# Binder swaps against a DUF45 domain-containing protein

The target is a DUF45 domain-containing protein from Muribaculaceae.

Target sequence: MSEAKLVEFPDLGTVRIAFRNNTSRISARWKDGIVSVSAPAGMDFNEILRTIERFTPRLMSLRKDVTYREGVMEFEGITFEIRRQSVCPGKVLGSIMMPRAFIEVGVSLDMDDIDVKRAISRIMCRIALKVADKVLLPGARKLAAELNRRPAEWGIMRGHSTLGRCSGSGVIHLSYVLVFMPQELRDYIVCHELAHLEEMSHSKRFHAICDKLCSGRAAELERKLKAYRWPIIKM

Starting minibinder: MKDKDSDVFQVFYNPEDFLRFLEREFRRLIRELLKENDDFDLEELRELERYFREFLREFLRDFEDSDGNDDKDVFMVAL

The predicted pose of the binder on its target:
Amino acid sequence: MSEAKLVEFPDLGTVRIAFRNNTSRISARWKDGIVSVSAPAGMDFNEILRTIERFTPRLMSLRKDVTYREGVMEFEGITFEIRRQSVCPGKVLGSIMMPRAFIEVGVSLDMDDIDVKRAISRIMCRIALKVADKVLLPGARKLAAELNRRPAEWGIMRGHSTLGRCSGSGVIHLSYVLVFMPQELRDYIVCHELAHLEEMSHSKRFHAICDKLCSGRAAELERKLKAYRWPIIKM
Amino acid sequence: MKDKDSDVFQVFYNPEDFLRFLEREFRRLIRELLKENDDFDLEELRELERYFREFLREFLRDFEDSDGNDDKDVFMVAL
């Protein structure tokens, strides 16, 4: 029933292995700070362990730990300041006074604790979602005008893995998480979506358009994007 | 239900509701300190109340300085 095993690995640390009757494959992901593995019920346990060991380099490359400390995190259009407070010693408080956001961490909380990190990240995300239209859209509209592109409409979306999209009707949505990116990466996402106004598929034509809009820097910017260390815990 | 699964993320859309939440939590803190520490006296209580009032004053002052109250009066609590 609650058939899950916790196993310690040298590089991965604690791994949670759950056994499922309705799967024929081993799958693994980071969840709640540890690797969570689904494996077929009845599969040889040692084979599961060896498979996890083979996954280890890939899992390690996907791990994105966040460290929070007192101080200011500056982003274009908004700053987030983390400080301690004694009013609610077991709580994390958040507030917005644009262009400043405040995160007040209770004095009894350990900022290295994963639950505290999740609380801080959740507050950051809620704030970013609230202000994303004001922080992101003016610059996106200005860039599109400079590039002589005119989307039908602009919007904000909630996706964490999809950072932007362009509909067939020319409506562009930007993920609110772009608030946490430097301007050059925000601009890259915008250029990527603007290229879709001319070519919806990711064809050779699309890549030529996108690279031209990025002044020849598309490959460089894509590498920076893939390596970007996020200040939030993405699911 | 305040204790069942009290890790609920809370959002407040006006300062008065947030202030009531903070006052409730402060009173809870006082009760817990009095239970755990027989030596906790009135002077220490007054110091805590002073600290609490100063914290609230700074919160409210920052809001009064906001740009014409652009409906960004949002407060959040986690854990």
């Amino acid at each position: 029933m609650s058939e899950a095993k916790l196993v310690e690995f040298p590089d991965l640390g604690t791994v949670r292995i759950a056994f499922r009757n309705n799967t024929s494959r081993i799958s693994a992901r980071w969840k709640d700070g540890i690797v969570s593995v689904s494996a077929p019920a009845g599969m040889d346990f040692n084979e599961i362990l060896r498979t996890i060991e083979r996954f280890t380099p890939r899992l390690m490359s996907l791990r994105k730990d966040v460290t929070y400390r007192e101080g200011v995190m500056e982003f274009e259009g908004i700053t987030f300041e983390i400080r301690r407070q004694s009013v609610c010693p077991g709580k994390v408080l958040g507030s917005i006074m644009m262009p400043r956001a405040f995160i007040e961490v209770g004095v009894s909380l350990d900022m290295d604790d994963i639950d505290v990190k999740r609380a801080i990240s959740r507050i950051m995300c809620r704030i970013a979602l609230k202000v994303a239209d004001k922080v992101l859209l003016p610059g996106a509209r200005k860039l599109a005008a400079e590039l002589n592109r005119r989307p039908a409409e602009w919007g904000i979306m909630r996706g964490h893995s999809t950072l932007g999209r362009c509909s067939g009707s020319g409506v562009i949505h930007l993920s609110y998480v772009l608030v946490f990116m430097p301007q050059e990466l925000r601009d890259y996402i915008v250029c990527h979506e603007l290229a879709h106004l001319e070519e919806m598929s990711h064809s050779k034509r699309f890549h030529a358009i996108c690279d031209k809009l990025c002044s020849g820097r598309a490959a460089e910017l894509e590498r920076k994007l893939k390596a970007y260390r996020w200040p939030i815990i993405k699911m | 239900m305040k204790d069942k699964d009290s890790d609920v993320f809370q959002v407040f859309y006006n300062p008065e509701d947030f202030l009531r939440f903070l006052e409730r939590e402060f009173r809870r803190l006082i009760r817990e300190l009095l239970k755990e520490n027989d030596d906790f006296d009135l002077e220490e209580l007054r110091e805590l109340e002073r600290y609490f009032r100063e914290f609230l004053r700074e919160f409210l002052r920052d809001f009064e300085d906001s740009d014409g109250n652009d409906d960004k009066d949002v407060f959040m609590v986690a854990l």

All structures and binding outcomes described here are computed predictions, not laboratory measurements.

## D65A

The predicted effect is positive, and this mutant becomes the current lead. Position 65, in the binder's third helix, holds no lasting target contact as either aspartate or alanine. Elsewhere, binder F63 comes to rest on target M97, and binder V74 on target K130. Alanine suits a helix better than aspartate does, so the benefit may come indirectly from a steadier fold.

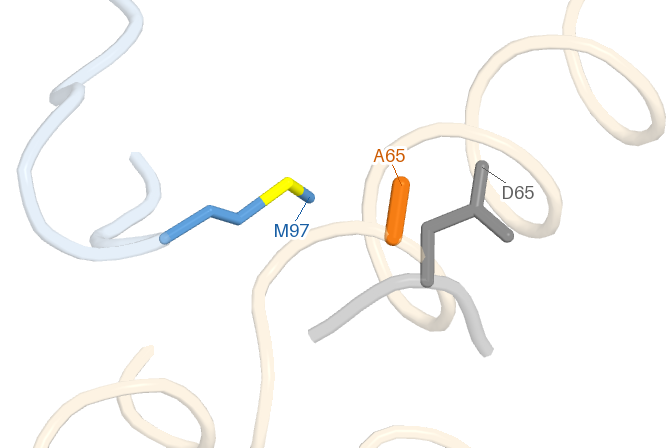
D65A near target M97, with the old side chain gray, the new one orange and the target blue. Throughout, dashed lines are the polar contacts of just the one model drawn; the text goes by what most predictions agree on, which may be fewer bonds.

## D73R

The predicted effect is neutral, so the swap is set aside. Aspartate at this binder loop position has no stable partner, and arginine only grazes target I96. Binder D62 gains salt bridges to target R83 and R100 while binder V74 leaves target K130, with no net advantage.

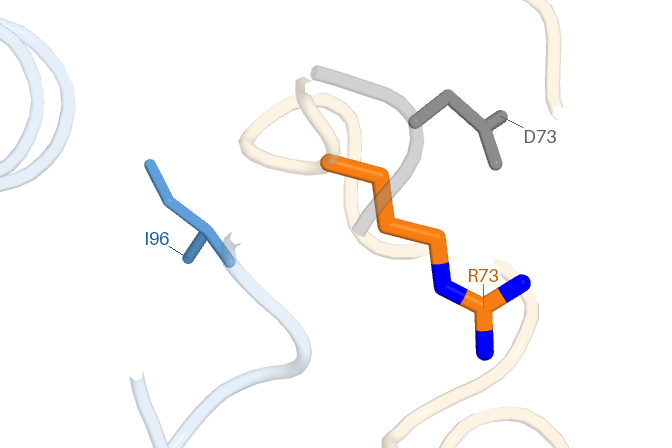
D73R beside target I96.

## V74W

This swap has a negative predicted effect and is dropped. V74, in the binder's second strand, hydrogen-bonds backbone to backbone with target I96 and lies against target I96 and K130. With tryptophan, the binder cannot be placed reliably. The large indole may be too bulky where the strands pair.

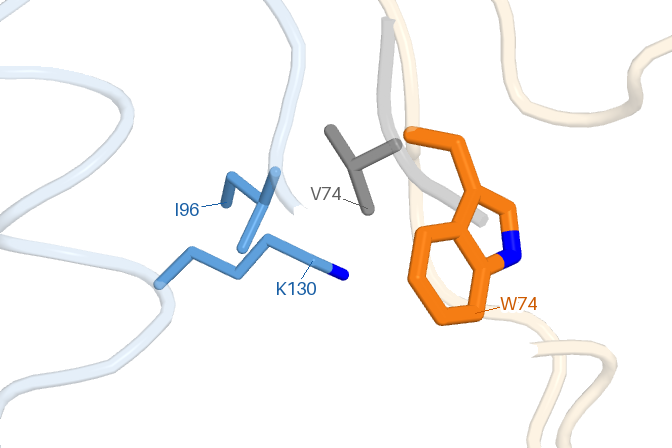
V74W with target I96 and K130.

## F63W+A78R

The predicted effect is strongly negative, and the current lead stands. Before the swaps, F63 in the binder's third helix touches target M97, while A78 in its second strand pairs with the backbone of target V92 and nestles against target A119 and I123. The mutant has no dependable bound arrangement. A long, charged arginine plausibly fits that small hydrophobic site poorly, though neither swap is tested alone.

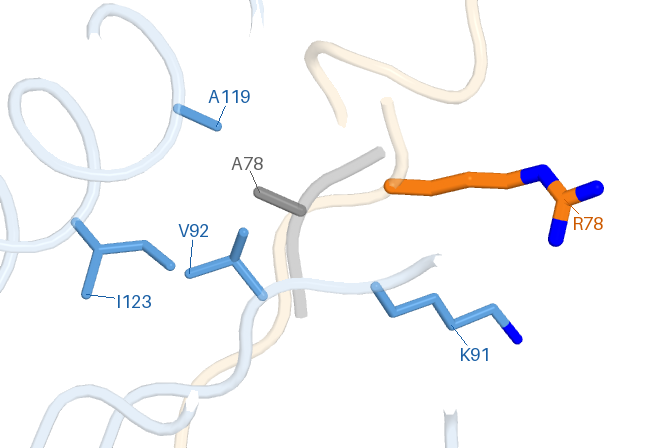
A78R among target K91, V92, A119 and I123.

## F9L+Y51D

Together these swaps have a positive predicted effect, and both are carried forward. Leucine at binder loop position 9 covers target R122, I123 and R126, as phenylalanine does. In the third helix, binder D51 only brushes target S86, giving up the tyrosine's hydrogen bond to that residue's backbone. Meanwhile, the backbone of binder D7 bonds to target R122, and binder D62 forms salt bridges with target R83 and R100. The new contacts lie away from the swapped positions, and neither swap can claim the credit.

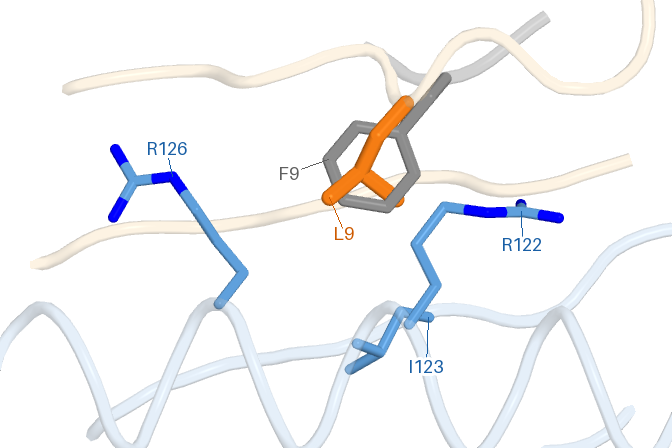
F9L with target R122, I123 and R126.

## F59Y+D73R

Here the predicted effect is negative, and neither swap is kept. In the binder's third helix, F59 leans on target M97, whereas tyrosine meets target S95 and E104, hydrogen-bonding to the serine. Binder position 73 loses its faint touch on target I96, and binder D62 loses its salt bridges. Since D73R is neutral in an earlier background, F59Y is the likelier cause: its hydrogen bond may not repay the contacts surrendered.

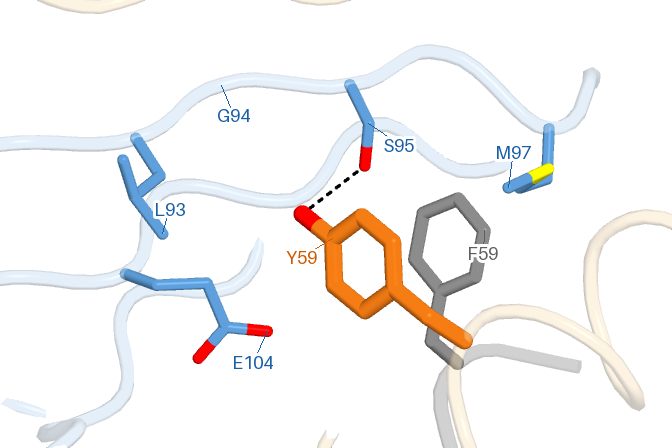
F59Y with target S95, M97, E104 and their neighbours.

## V77L

The swap is rejected, with a strongly negative predicted effect. V77, in the binder's second strand, sits against target K91 and L93, but the leucine mutant yields no trustworthy placement. Valine's β-branched shape favors an extended backbone, so it may support strand pairing better than leucine, although both are hydrophobic.

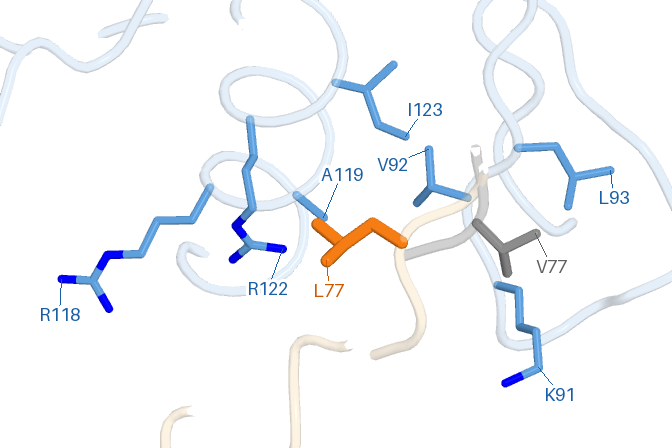
V77L laid onto the earlier design's pose, near target residues including K91, V92 and L93.

## D7H+F75L

This mutant's predicted effect is negative, leaving the current lead in place. Histidine at position 7, in the binder's first helix, keeps the backbone hydrogen bond to target R122 but forfeits the aspartate's salt bridge. In the binder's second strand, L75 still contacts target S95. Binder D62 shifts from target R100 and F102 toward M97. Weaker charge pairing or a smaller packing surface could each contribute.

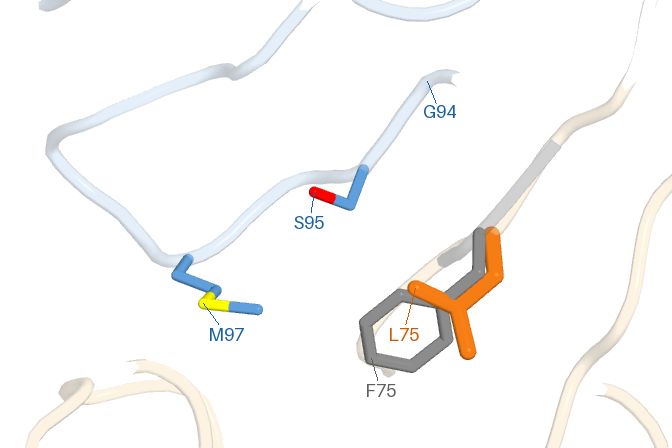
F75L with target G94, S95 and M97.

## E58P+F63Y

A negative predicted effect rules out this pair in the binder's third helix. E58 skims target R83, and proline skims target M97 instead. Binder Y63 fails to keep phenylalanine's hold on target M97, binder F18 leaves target L93, and the salt bridges of binder D62 disappear. Proline may distort the helix, or the added hydroxyl may sit poorly beside methionine; this mutant cannot distinguish the two.

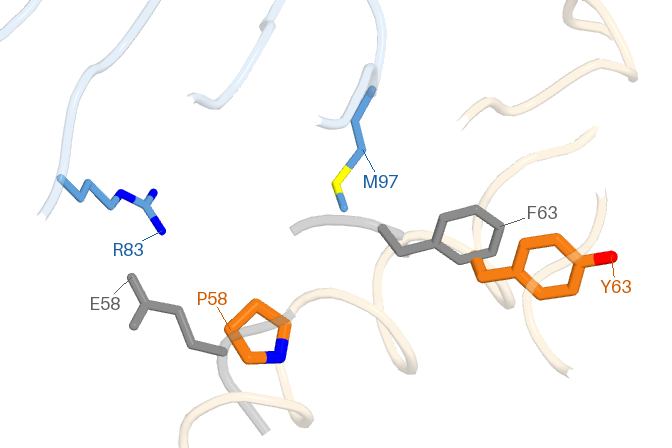
E58P+F63Y with target R83 and M97.

## V11E

The predicted effect is positive, and the swap joins the current lead. Valine in the binder's first strand scarcely reaches target R126. Glutamate lies against that arginine and forms a salt bridge, so charge complementarity is a likely explanation. Binder D51 also gains a hydrogen bond to target S86, and binder D67 replaces binder D71 as the salt-bridge partner of target K134.

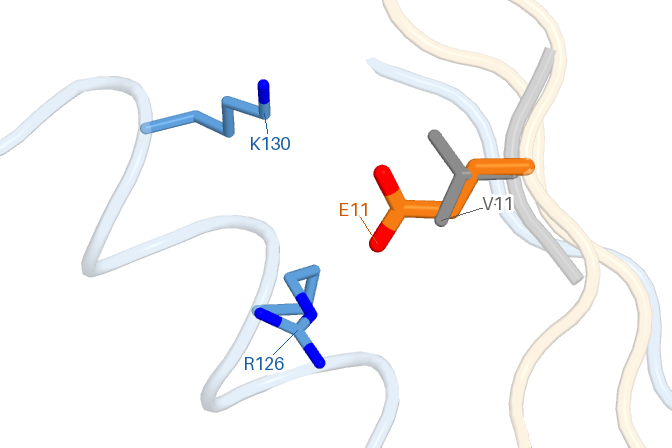
V11E with target R126 and K130, the old binder laid onto the new pose.

## D73R with E11 present

In this background the predicted effect is neutral, and aspartate stays. Binder D73 lightly touches target I96 and M97, and arginine only I96. The surrounding loop exchanges partners: binder D70 takes up target M98 as binder D67 releases target M98 and K134. Gains and losses appear to balance.

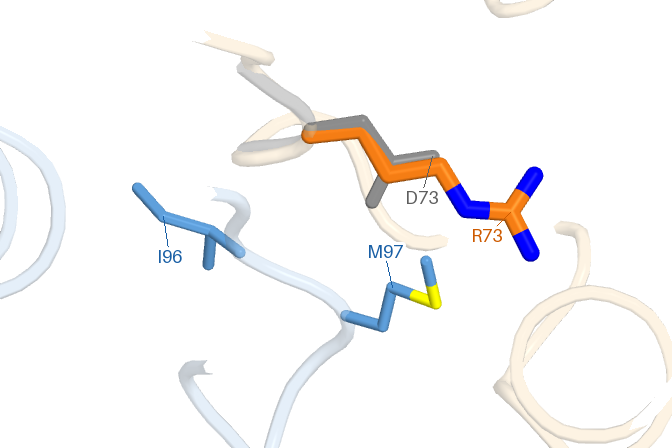
D73R near target I96 and M97.

## F52Y+D73R

For this pair the predicted effect is positive, and both swaps are retained. Position 52, in the binder's third helix, rests on target V87 with either ring. Binder R73 again just grazes target I96, and binder D70 again takes over from D67 at target M98. Because D73R alone is neutral on the same lead, F52Y appears to matter, by itself or in combination. Its contacts do not reveal why.

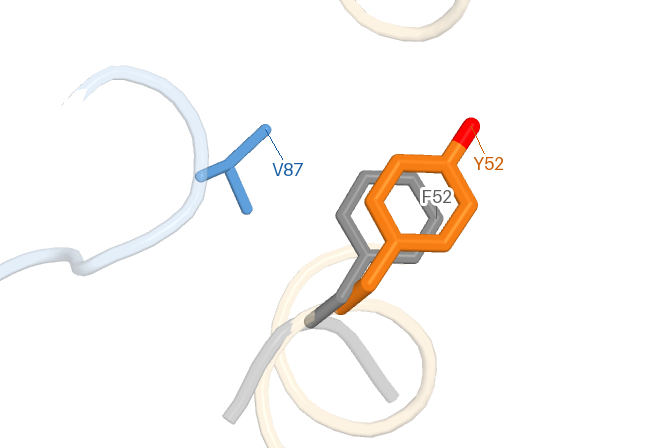
F52Y beside target V87.

## L56V

The predicted effect is negligible, and the current lead is unchanged. Neither side chain at this position in the binder's third helix engages the target consistently. Binder E11 regains close packing against target R126, without evident benefit.

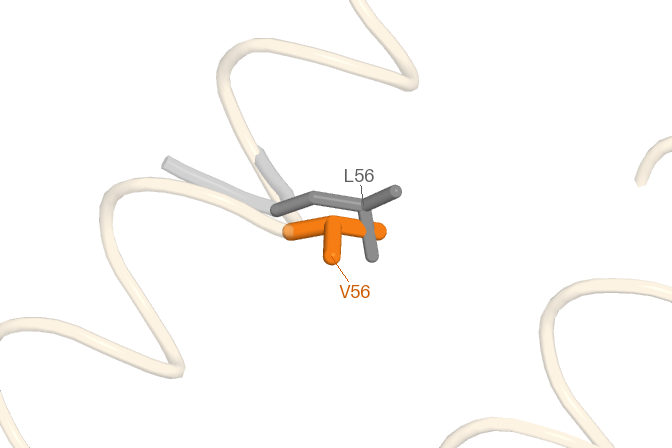
L56V, with no target residue close enough to be drawn.

## F55M+F75Y

These swaps have a strongly negative predicted effect and are discarded. F55, in the binder's third helix, spans target Q85, V87, L93 and E104, while methionine reaches only S86 and V87. Binder Y75 makes just glancing contact with target G94 and S95. Binder L22 also parts from target L93, and binder F59 from target M97. Replacing a broad ring with a flexible chain may reseat the helices, although this mutant alone cannot apportion the loss.

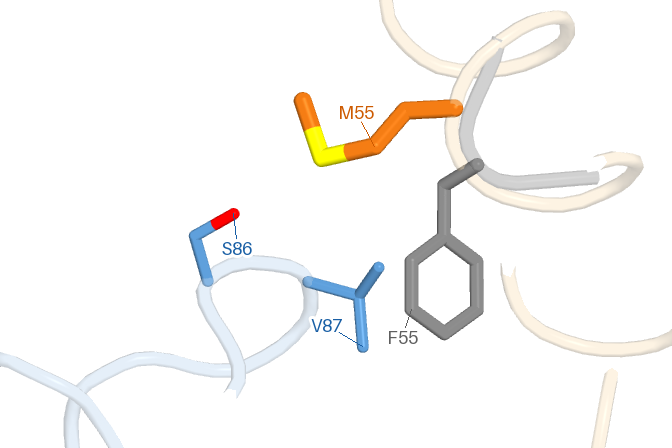
F55M with target S86 and V87, the old binder laid onto the new pose.

## D62M+V77L

The predicted effect is large and negative, so neither swap is adopted. Methionine at position 62, in the binder's third helix, touches target M97 and F102 but cannot replace the aspartate's salt bridges to target R83 and R100. Binder L77 retains valine's partners, target K91 and L93, so its contacts show no obvious defect. Yet V77L alone is strongly unfavorable on an earlier lead, and the lost charge cannot be assumed to explain the result.

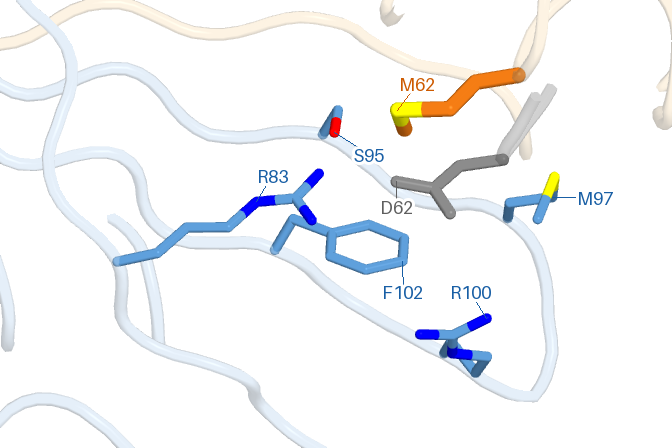
D62M among target R83, S95, M97, R100 and F102.

## F75Y

On its own, this swap has a neutral predicted effect and is not kept. Tyrosine in the binder's second strand lies against target S95 just as phenylalanine does, and binder K72 replaces binder V74 in packing against target K130. This tolerance points to F55M, alone or in combination, as the source of the loss in F55M+F75Y.

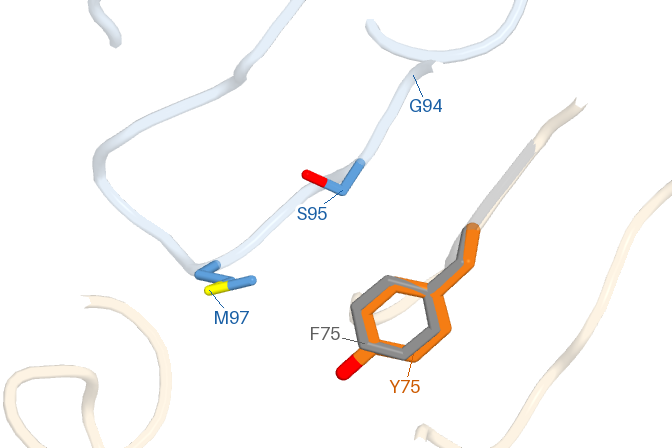
F75Y with target G94, S95 and M97.

## F9L+V11E+Y51D+F52Y+D65A+D73R

The best design overall carries these six swaps, and their combined predicted effect relative to the start is strongly positive. Its interface is modelled with confidence.

Final sequence: MKDKDSDVLQEFYNPEDFLRFLEREFRRLIRELLKENDDFDLEELRELERDYREFLREFLRDFEASDGNDDKRVFMVAL

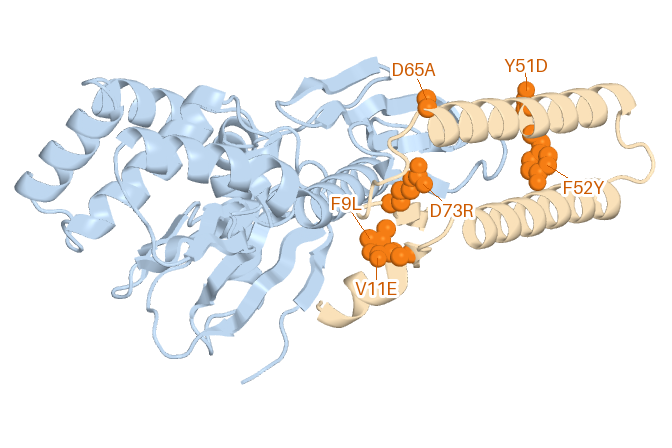
The whole final complex, with the target pale blue, the binder pale orange and the side chains that differ from the start as orange spheres.

## What the target wants from a binder

The predictions favor a binder strand whose V74, M76 and A78 pair with the backbones of target I96, G94 and V92. They prefer compact side chains along it, with valine at 74 and 77 and alanine at 78, while binder M76 and L79 reach hydrophobic residues on the neighbouring target helix. Binder position 75 accepts phenylalanine or tyrosine.

On the binder's third helix, the favored arrangement is aromatic: Y52 on target V87, F55 across target V87 and L93, and F59 and F63 on target M97. Acidic side chains suit the target's arginines, most clearly binder E11 at target R126 and probably binder D62 at target R83 and R100. Leucine suffices at binder position 9, aspartate is accommodated at 51, and alanine is preferred to aspartate at 65 despite making no steady contact.

The predictions argue most directly against V74W and V77L in the binder, and by inference against F55M and F59Y. Arginine at 78, proline at 58, larger rings at 63 and loss of the acids at 7 or 62 also warrant caution, though each appears only alongside another swap.